Tuning a minibinder against aspartate racemase

The target is aspartate racemase from Thermococcus sp.: MPERVIGILGGMGPLATADLFRRIVEKTPAKRDQDHPRIIIYNNPKIPDRTAFILGNGPDPRPELITSARKLEECGADFIIMPCNTAHFFAGTIQSSVIYPLVSMIEETAKRIEEMGLRKVGLLATDGTIKGMVYHRALLKRGIHIAVPNKKDQGLVMKAIYEGVKAGNLELGRELLLKVAKKLERRSEGIIAGCTEVSVVLKPGDLTVPLIDPMDVIAERAVKLALGVEDF

The starting design is a 67-residue minibinder: MDFDDYDNKELAEYLINILDLLKEVLPDATPEDAKEFAKFFYADDDDDDDEEVKFLFEVVDEFYKNR

Backbone model:
């Protein structure tokens, strides 16, 4: 199959976008630079906060998401990926605005969980991802049970994401997320790092169950699509 | 706060949204299947909170009775 150019619709957040780029490079089976795929990154941190909009408290991110997706396509991206779980709430709108595929990190993660034989997973995510049911459709259609943190612990997850990782305090983010993850894993066969900021600070060795990291899942898929090893 | 501090209205609305999705994507799911989703979502591993489980099961039963 022909090689393809990866388009990264990034900036949600910038740190997570840089992390995805690094993961794609590291996961590419390459002996020389020319074995790596072409990657176009539009790092747009001006996209309004997705969770704030979904909760009714912020400006609409769709115009900036659409514009960003179109820029990637105009620059020669053959498919688009987004290192933001919450942004997939808008996936249908983004896909309708462009010709080339938007490859869903959510759908790819659900497929991986199913392949691992996991039936019960915990979700560490923003309020927007939970309220928007971003993972629920993909997991429920596969018969996979979803647990979310209780109200208090979800407050800690939100603090870890917004006052921690997004604000550049990775230590605070890690401390709070690990606390919540350790409680949630007790009832789960695996934990989804359901916000890209969670993927930045939690590692597989932190938990006794698998940490399902959508950033790794989409990075692996993107490499295979770009090198022509897999189809859509 | 923990799971027990949730407003029962918010809990029921969230569960109803999940049940609507379940009917759409797994139309063959039984009320018993739906109760397993509900039990996992909010119950502790040790099942000590019978009142919360009863509430969730009542929401499931009401959902299927009227739909």
């Amino acid at each position: 199959m022909p090689e393809r150019v990866i388009g990264i619709l990034g900036g949600m957040g910038p740190l997570a976008t840089a992390d995805l780029f690094r993961r794609i490079v590291e996961k590419t089976p390459a002996k020389r630079d020319q074995d790596h795929p072409r990657i176009i990154i539009y790092n747009n941190p001006k996209i309004p906060d997705r969770t704030a909009f979904i909760l009714g408290n912020g400006p609409d991110p769709r115009p900036e998401l659409i514009t960003s997706a179109r820029k990637l396509e105009e620059c020669g991206a053959d498919f688009i990926i987004m290192p933001c779980n919450t942004a997939h709430f808008f996936a249908g709108t983004i896909q309708s605005s462009v010709i080339y595929p938007l490859v869903s990190m959510i759908e790819e993660t659900a497929k991986r969980i199913e392949e691992m034989g996991l039936r019960k997973v915990g979700l560490l995510a923003t309020d927007g991802t939970i309220k928007g049911m971003v993972y629920h459709r993909a997991l429920l259609k596969r018969g996979i049970h979803i647990a979310v943190p209780n109200k208090k612990d979800q407050g800690l997850v939100m603090k870890a994401i917004y006052e921690g990782v997004k604000a550049g305090n990775l230590e605070l983010g890690r401390e709070l997320l690990l606390k919540v993850a350790k409680k949630l894993e007790r009832r789960s066969e695996g934990i989804i790092a359901g916000c890209t900021e969670v993927s930045v600070v939690l590692k597989p060795g932190d938990l006794t169950v698998p940490l399902i990291d959508p950033m790794d899942v989409i990075a692996e898929r993107a490499v295979k699509l770009a090198l022509g090893v897999e189809d859509f | 706060m923990d799971f027990d501090d949730y407003d029962n209205k918010e809990l029921a609305e969230y569960l109803i949204n999940i049940l609507d999705l379940l009917k759409e994507v797994l139309p063959d799911a039984t009320p018993e299947d739906a109760k397993e989703f509900a039990k996992f979502f909010y119950a502790d591993d040790d099942d000590d909170d019978d009142e919360e489980v009863k509430f969730l099961f009542e929401v499931v039963d009401e959902f299927y009775k009227n739909r």

All structures and binding effects here are model predictions, so experiments might show something different.

Round 1. After F37H, in the binder's second helix, how well does it bind?

Result: Probably slightly better than before. Phenylalanine rests against target L140, G143 and H145. Histidine loses G143 but keeps the others and adds a hydrogen bond to H145, which may explain the small gain. This design becomes the template, the best so far, on which later mutations are made.

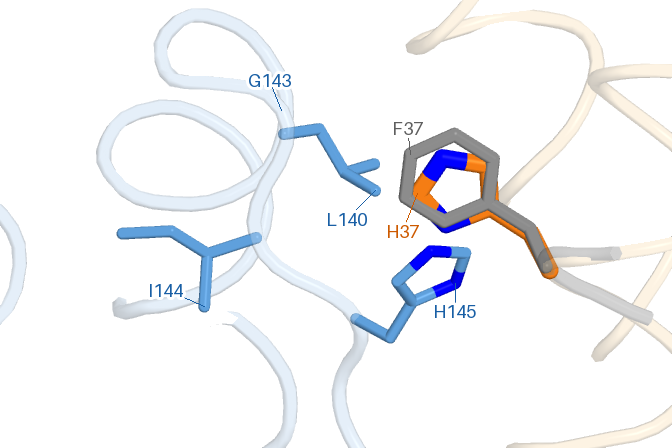
F37H beside target L140, G143 and H145, with the old side chain gray, the new one orange and target residues blue. Each close-up shows one of several predicted models, with close polar atoms joined by dashes; the text counts only contacts that most of the models share.

Round 2. How would F40L and F41Y, both in helix 2, change engagement with the target?

Result: They are predicted to weaken it, so the template stays. Leucine keeps target K120 and H145 but gives up the ring's packing against V121, I146, A147 and R187. Binder Y41 reaches target I146 and A147, while its backbone loses a hydrogen bond to V148. Either mutation could be responsible.

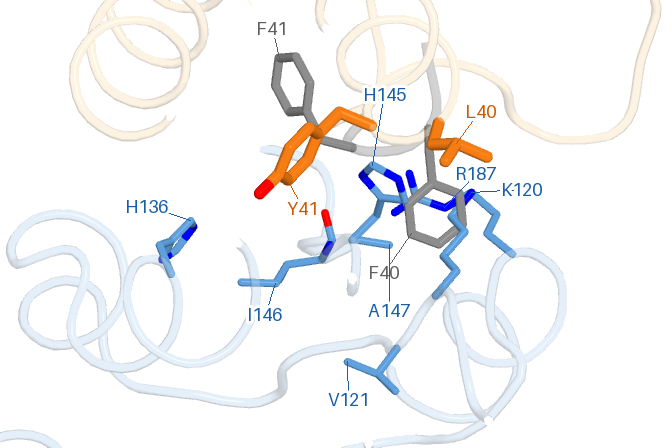
F40L and F41Y with target K120, H145, I146, A147 and R187.

Round 3. Is the effect of I18Y and L21E, in helix 1, on affinity positive, negative or null?

Result: Strongly negative in the prediction, and both are dropped. The original side chains cover target M133, H136, R137 and L140, whereas the mutant cannot be placed reliably. Putting a charge against this partly hydrophobic patch is a plausible cause.

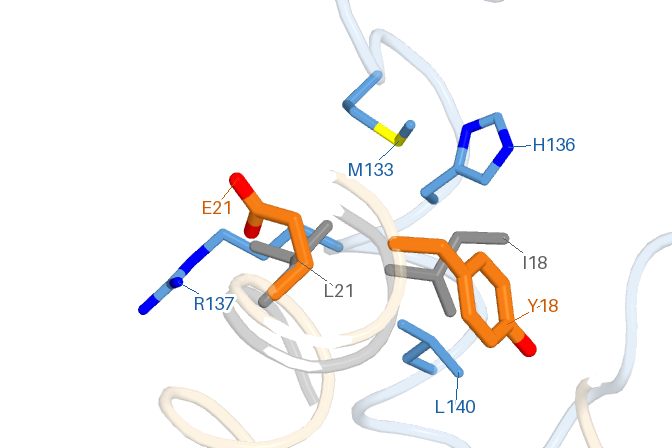
I18Y and L21E with target M133, H136, R137 and L140.

Round 4. Does binding go down after the loop mutation D44Y?

Result: No, predicted binding stays about level, and the template is unchanged. Aspartate only grazes target N150, K183 and R187. Tyrosine leans on R187, but that extra contact brings no evident benefit.

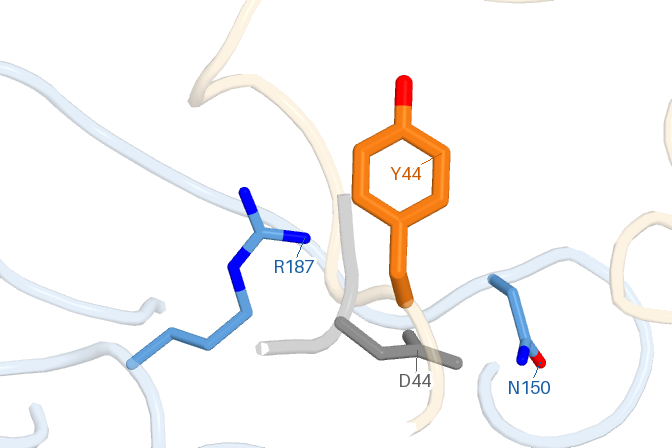
D44Y near target N150 and R187.

Round 5. What do H37V in helix 2 and the loop mutations A43E and D45W do to binding?

Result: They impair modelled binding and are set aside. Valine loses target L140 and the hydrogen bond to H145. Glutamate gains a salt bridge to target K183 but sits near the negative D153, and tryptophan gives up a salt bridge to target R186. These possible costs cannot be separated.

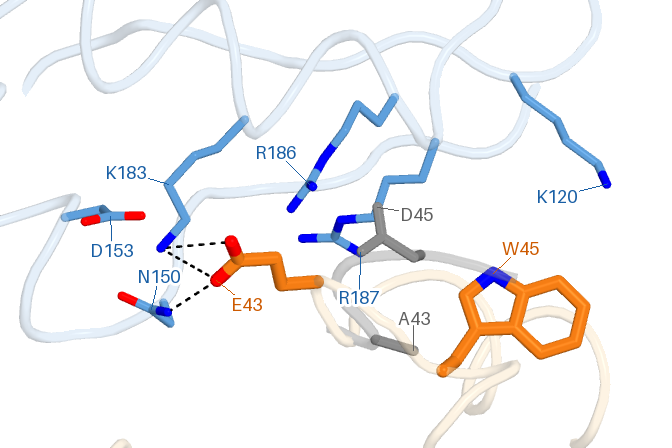
A43E and D45W among target D153, K183, R186 and R187.

Round 6. With L21W and E24Q in helix 1, how well does the binder bind?

Result: Probably far less well, so the template stands. Binder L21 normally nestles against target H136, R137 and L140, while binder E24 pairs with R137. No dependable bound arrangement emerges for the mutant, so crowding by tryptophan and loss of the charge pair are only possible explanations.

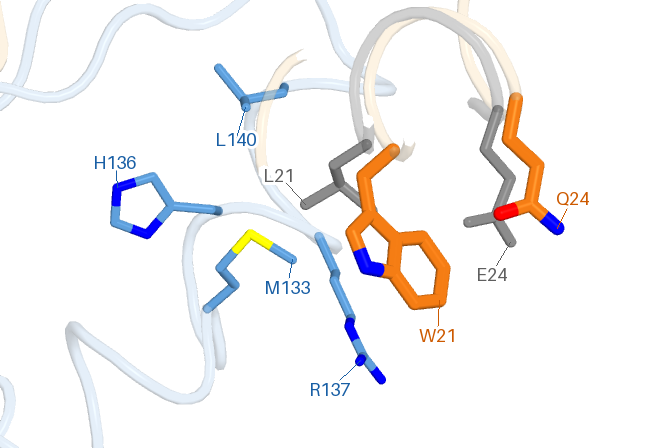
L21W and E24Q beside target H136, R137 and L140.

Round 7. How would E36D in helix 2 and A43T in the loop alter engagement?

Result: They leave predicted engagement about the same, and neither is kept. The shorter aspartate largely loses target H145, and threonine only brushes target R187, where alanine made contact. Neither contact appears essential.

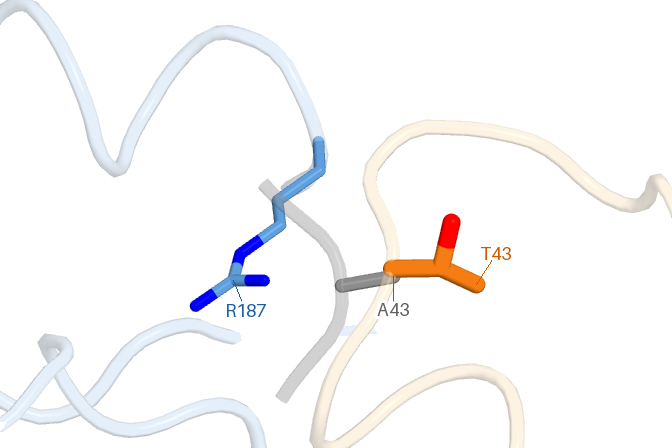
A43T next to target R187.

Round 8. Do I18T in helix 1 and H37M in helix 2 have a positive, negative or null effect on affinity?

Result: Roughly null, as computed, so the template remains. Threonine keeps target M133 but loses H136. Methionine touches target H145 without the hydrogen bond and leaves L140. Binder L21 also loses contacts, while binder L26 gains target L140 and K141, perhaps compensating.

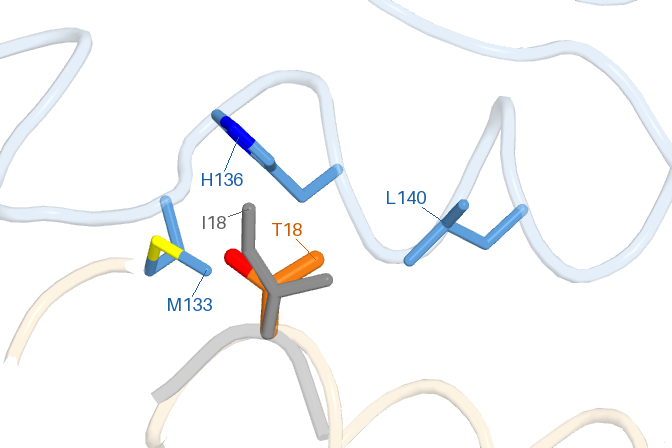
I18T with target M133, H136 and L140.

Round 9. Does binding fall after I18S, L21W and V25E, all in helix 1?

Result: Yes, it is predicted to fall, and the mutations are discarded. The binder sits differently: serine has no lasting contact, tryptophan moves to target M133, and glutamate trades valine's packing against target R137, L140 and K141 for a salt bridge to R137. Together they seem to disrupt the helix's hydrophobic face.

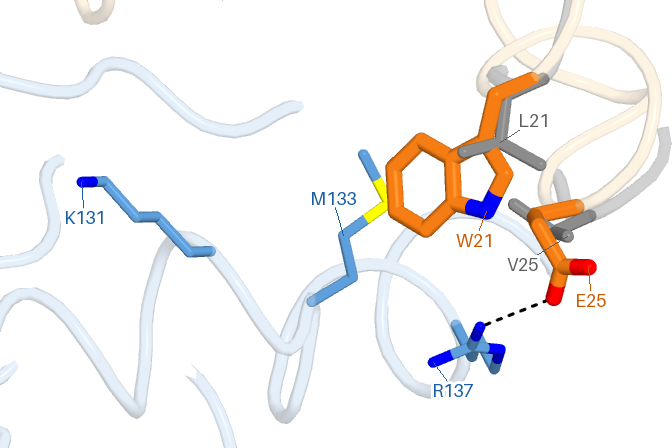
L21W and V25E near target K131, M133 and R137, with the old binder laid onto the new pose.

Round 10. What happens to binding with I18Y in helix 1 and F40S in helix 2?

Result: Predicted binding hardly changes, and the template stays. Tyrosine keeps target M133 and H136 and adds L140. Serine sheds most of phenylalanine's packing but hydrogen-bonds to target H145, so gains and losses may cancel. Because I18Y is tolerated here, L21E becomes the likelier cause of the drop in round 3.

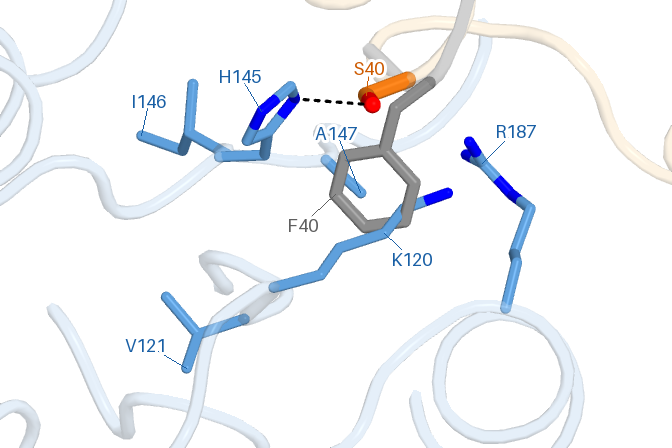
F40S among target K120, V121, H145 and R187.

Round 11. After Y14T in helix 1, how well does the binder hold on?

Result: Probably less well, so tyrosine stays. Its ring lies against target I130, M133 and V148, and it hydrogen-bonds to H136. Threonine scarcely reaches M133, which suggests that this site needs a larger side chain.

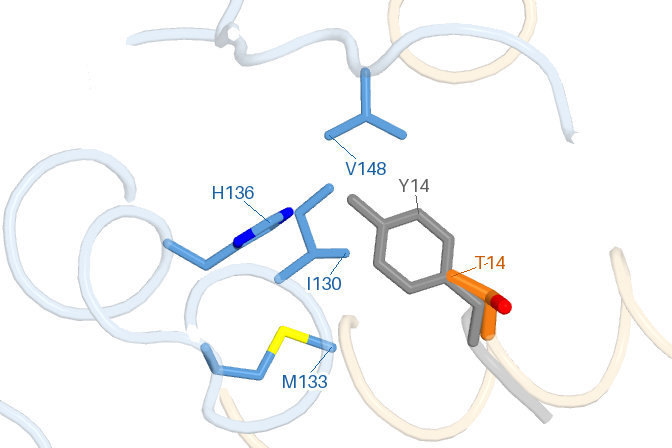
Y14T with target I130, M133, H136 and V148.

Round 12. How would Y42F in helix 2 change engagement?

Result: It leaves computed engagement about unchanged and is not adopted. Without its hydroxyl, the ring no longer stays against target N150. The binder's D2 picks up that residue, possibly offsetting the loss.

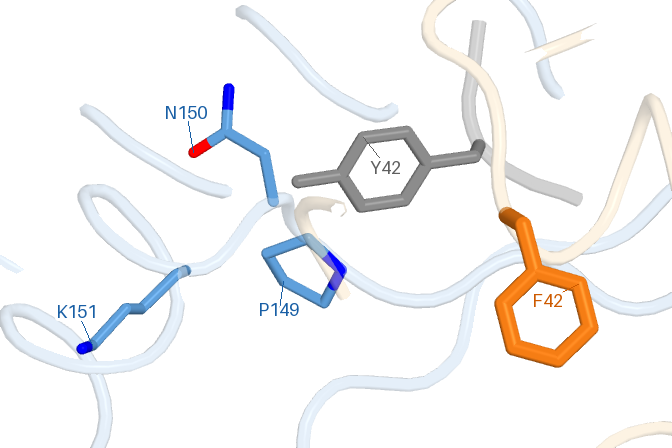
Y42F near target P149, N150 and K151.

Round 13. Is the effect of H37F in helix 2 with A43D in the loop positive, negative or null?

Result: Negative for predicted affinity, so the template holds. Phenylalanine regains target G143 but loses the hydrogen bond to H145, undoing round 1. Aspartate forms a salt bridge with target K183, while the one between binder E10 and target K151 disappears. The reversal probably explains part of the decline.

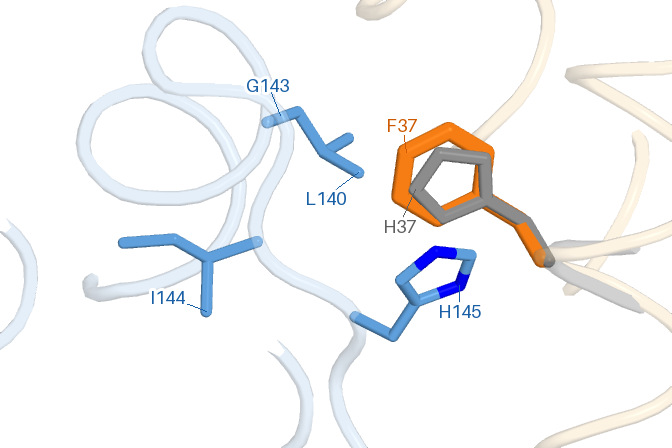
H37F beside target L140, G143 and H145.

Round 14. Does binding drop with Y6E in a loop, E24Y in helix 1 and Y42V in helix 2?

Result: Yes, it is expected to drop, and none is kept. Binder position 6 loses target K151, position 24 still touches target R137 but without a salt bridge, and position 42 leaves target N150. The share of each is unknown.

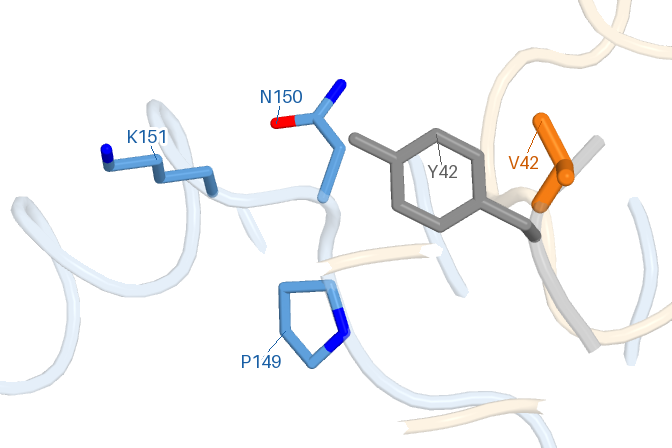
Y42V near target P149, N150 and K151.

Round 15. What does Y14N in helix 1 do to binding?

Result: It impairs predicted binding, leaving the template in place. Asparagine loses the tyrosine's contacts and only skims target K131, and binder I18 slips off target M133. As with threonine, a small polar side chain seems unable to replace the ring.

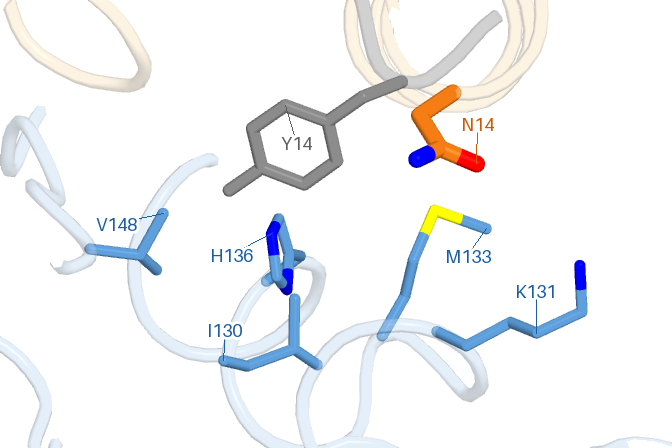
Y14N with target I130, K131, M133 and H136.

Round 16. After I18M in helix 1, F41H in helix 2 and A43G in the loop, how well does the binder bind?

Result: Probably far better, and all three enter the template. Methionine touches target M133 and H136, as isoleucine did. Histidine keeps the backbone hydrogen bond to target V148, adds one to I146, rests against both and hydrogen-bonds to H136. Glycine's backbone bonds to target R187. The network around binder H41 is a tempting explanation, but no variant tests it alone.

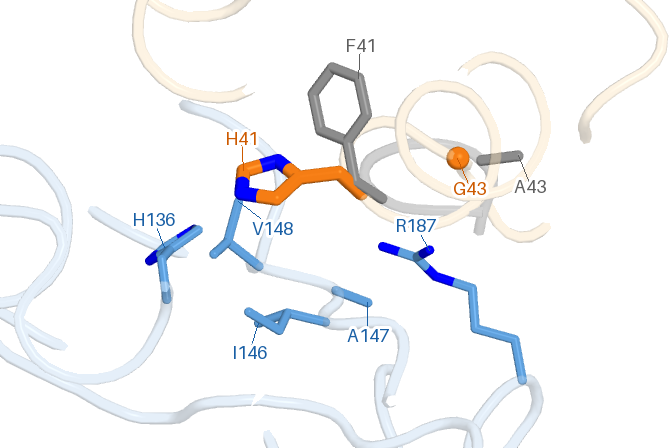
F41H and A43G among target H136, I146, V148 and R187.

Round 17. How would Y14F in helix 1 and L26Q in the following loop change engagement?

Result: They are predicted to strengthen it slightly, and both join the template. Phenylalanine gives up hydrogen bonds to target I130 and H136 yet lies against both and M133, so the hydroxyl appears dispensable. Glutamine hydrogen-bonds to the backbone of target L140 and K141, which leucine hardly reached. Either mutation may supply the gain.

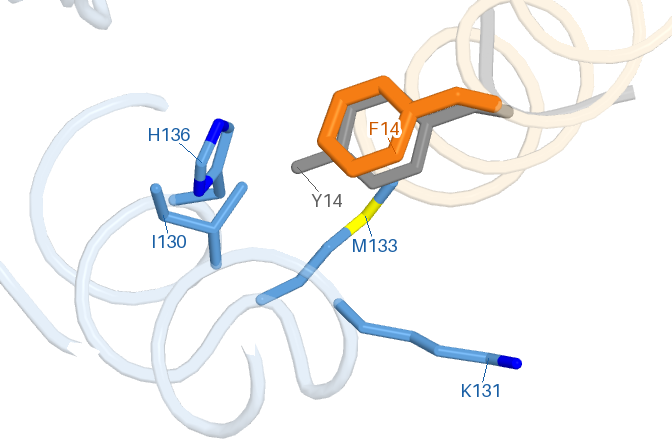
Y14F with target I130, K131, M133 and H136.

Round 18. Is the effect of H37Q, in helix 2, on affinity positive, negative or null?

Result: About null in the prediction, so histidine stays. In this template it touches target L140 and H145 without a hydrogen bond. Glutamine keeps those contacts and bonds to H145 and the backbone of I146. The contacts do not clearly explain why this brings no gain.

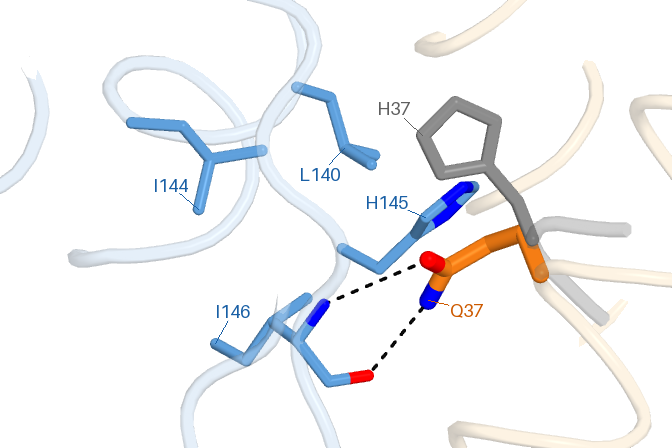
H37Q beside target L140, H145 and I146.

The best design comes from round 17. It carries Y14F, I18M, L26Q, F37H, F41H and A43G, and is predicted to bind far better than the start: MDFDDYDNKELAEFLINMLDLLKEVQPDATPEDAKEHAKFHYGDDDDDDDEEVKFLFEVVDEFYKNR

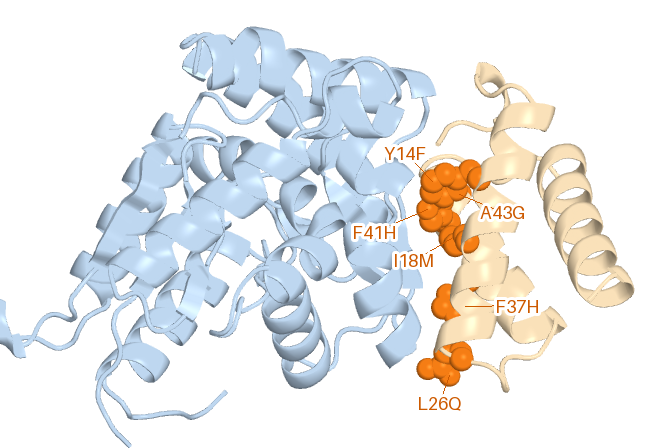
The final complex, with the target pale blue, the binder pale orange and side chains that differ from the start as orange spheres.

Against this target, the predictions favor a hydrophobic face on binder helix 1: an aromatic ring at position 14 for target I130, M133 and H136, leucine at 21 for M133, H136, R137 and L140, and valine at 25 for L140 and K141. Position 18 is more forgiving, with methionine in the best design. At the edge, binder E24 pairs with target R137, and binder Q26 bonds to the target's backbone.

Along the target strand around H145 to A147, the favored design has histidine at binder position 41, reaching target H136 and V148, and glycine at 43, both introduced together with M18. Binder position 37 suits histidine or glutamine. Binder F40 makes broad contact, although serine is tolerated alongside I18Y.

The predictions disfavor small polar residues at position 14 and combinations that put a charge or a bulky ring at 21, remove the acid at 24 or add one at 43. An extra salt bridge or hydrogen bond is not by itself a reason to expect tighter binding.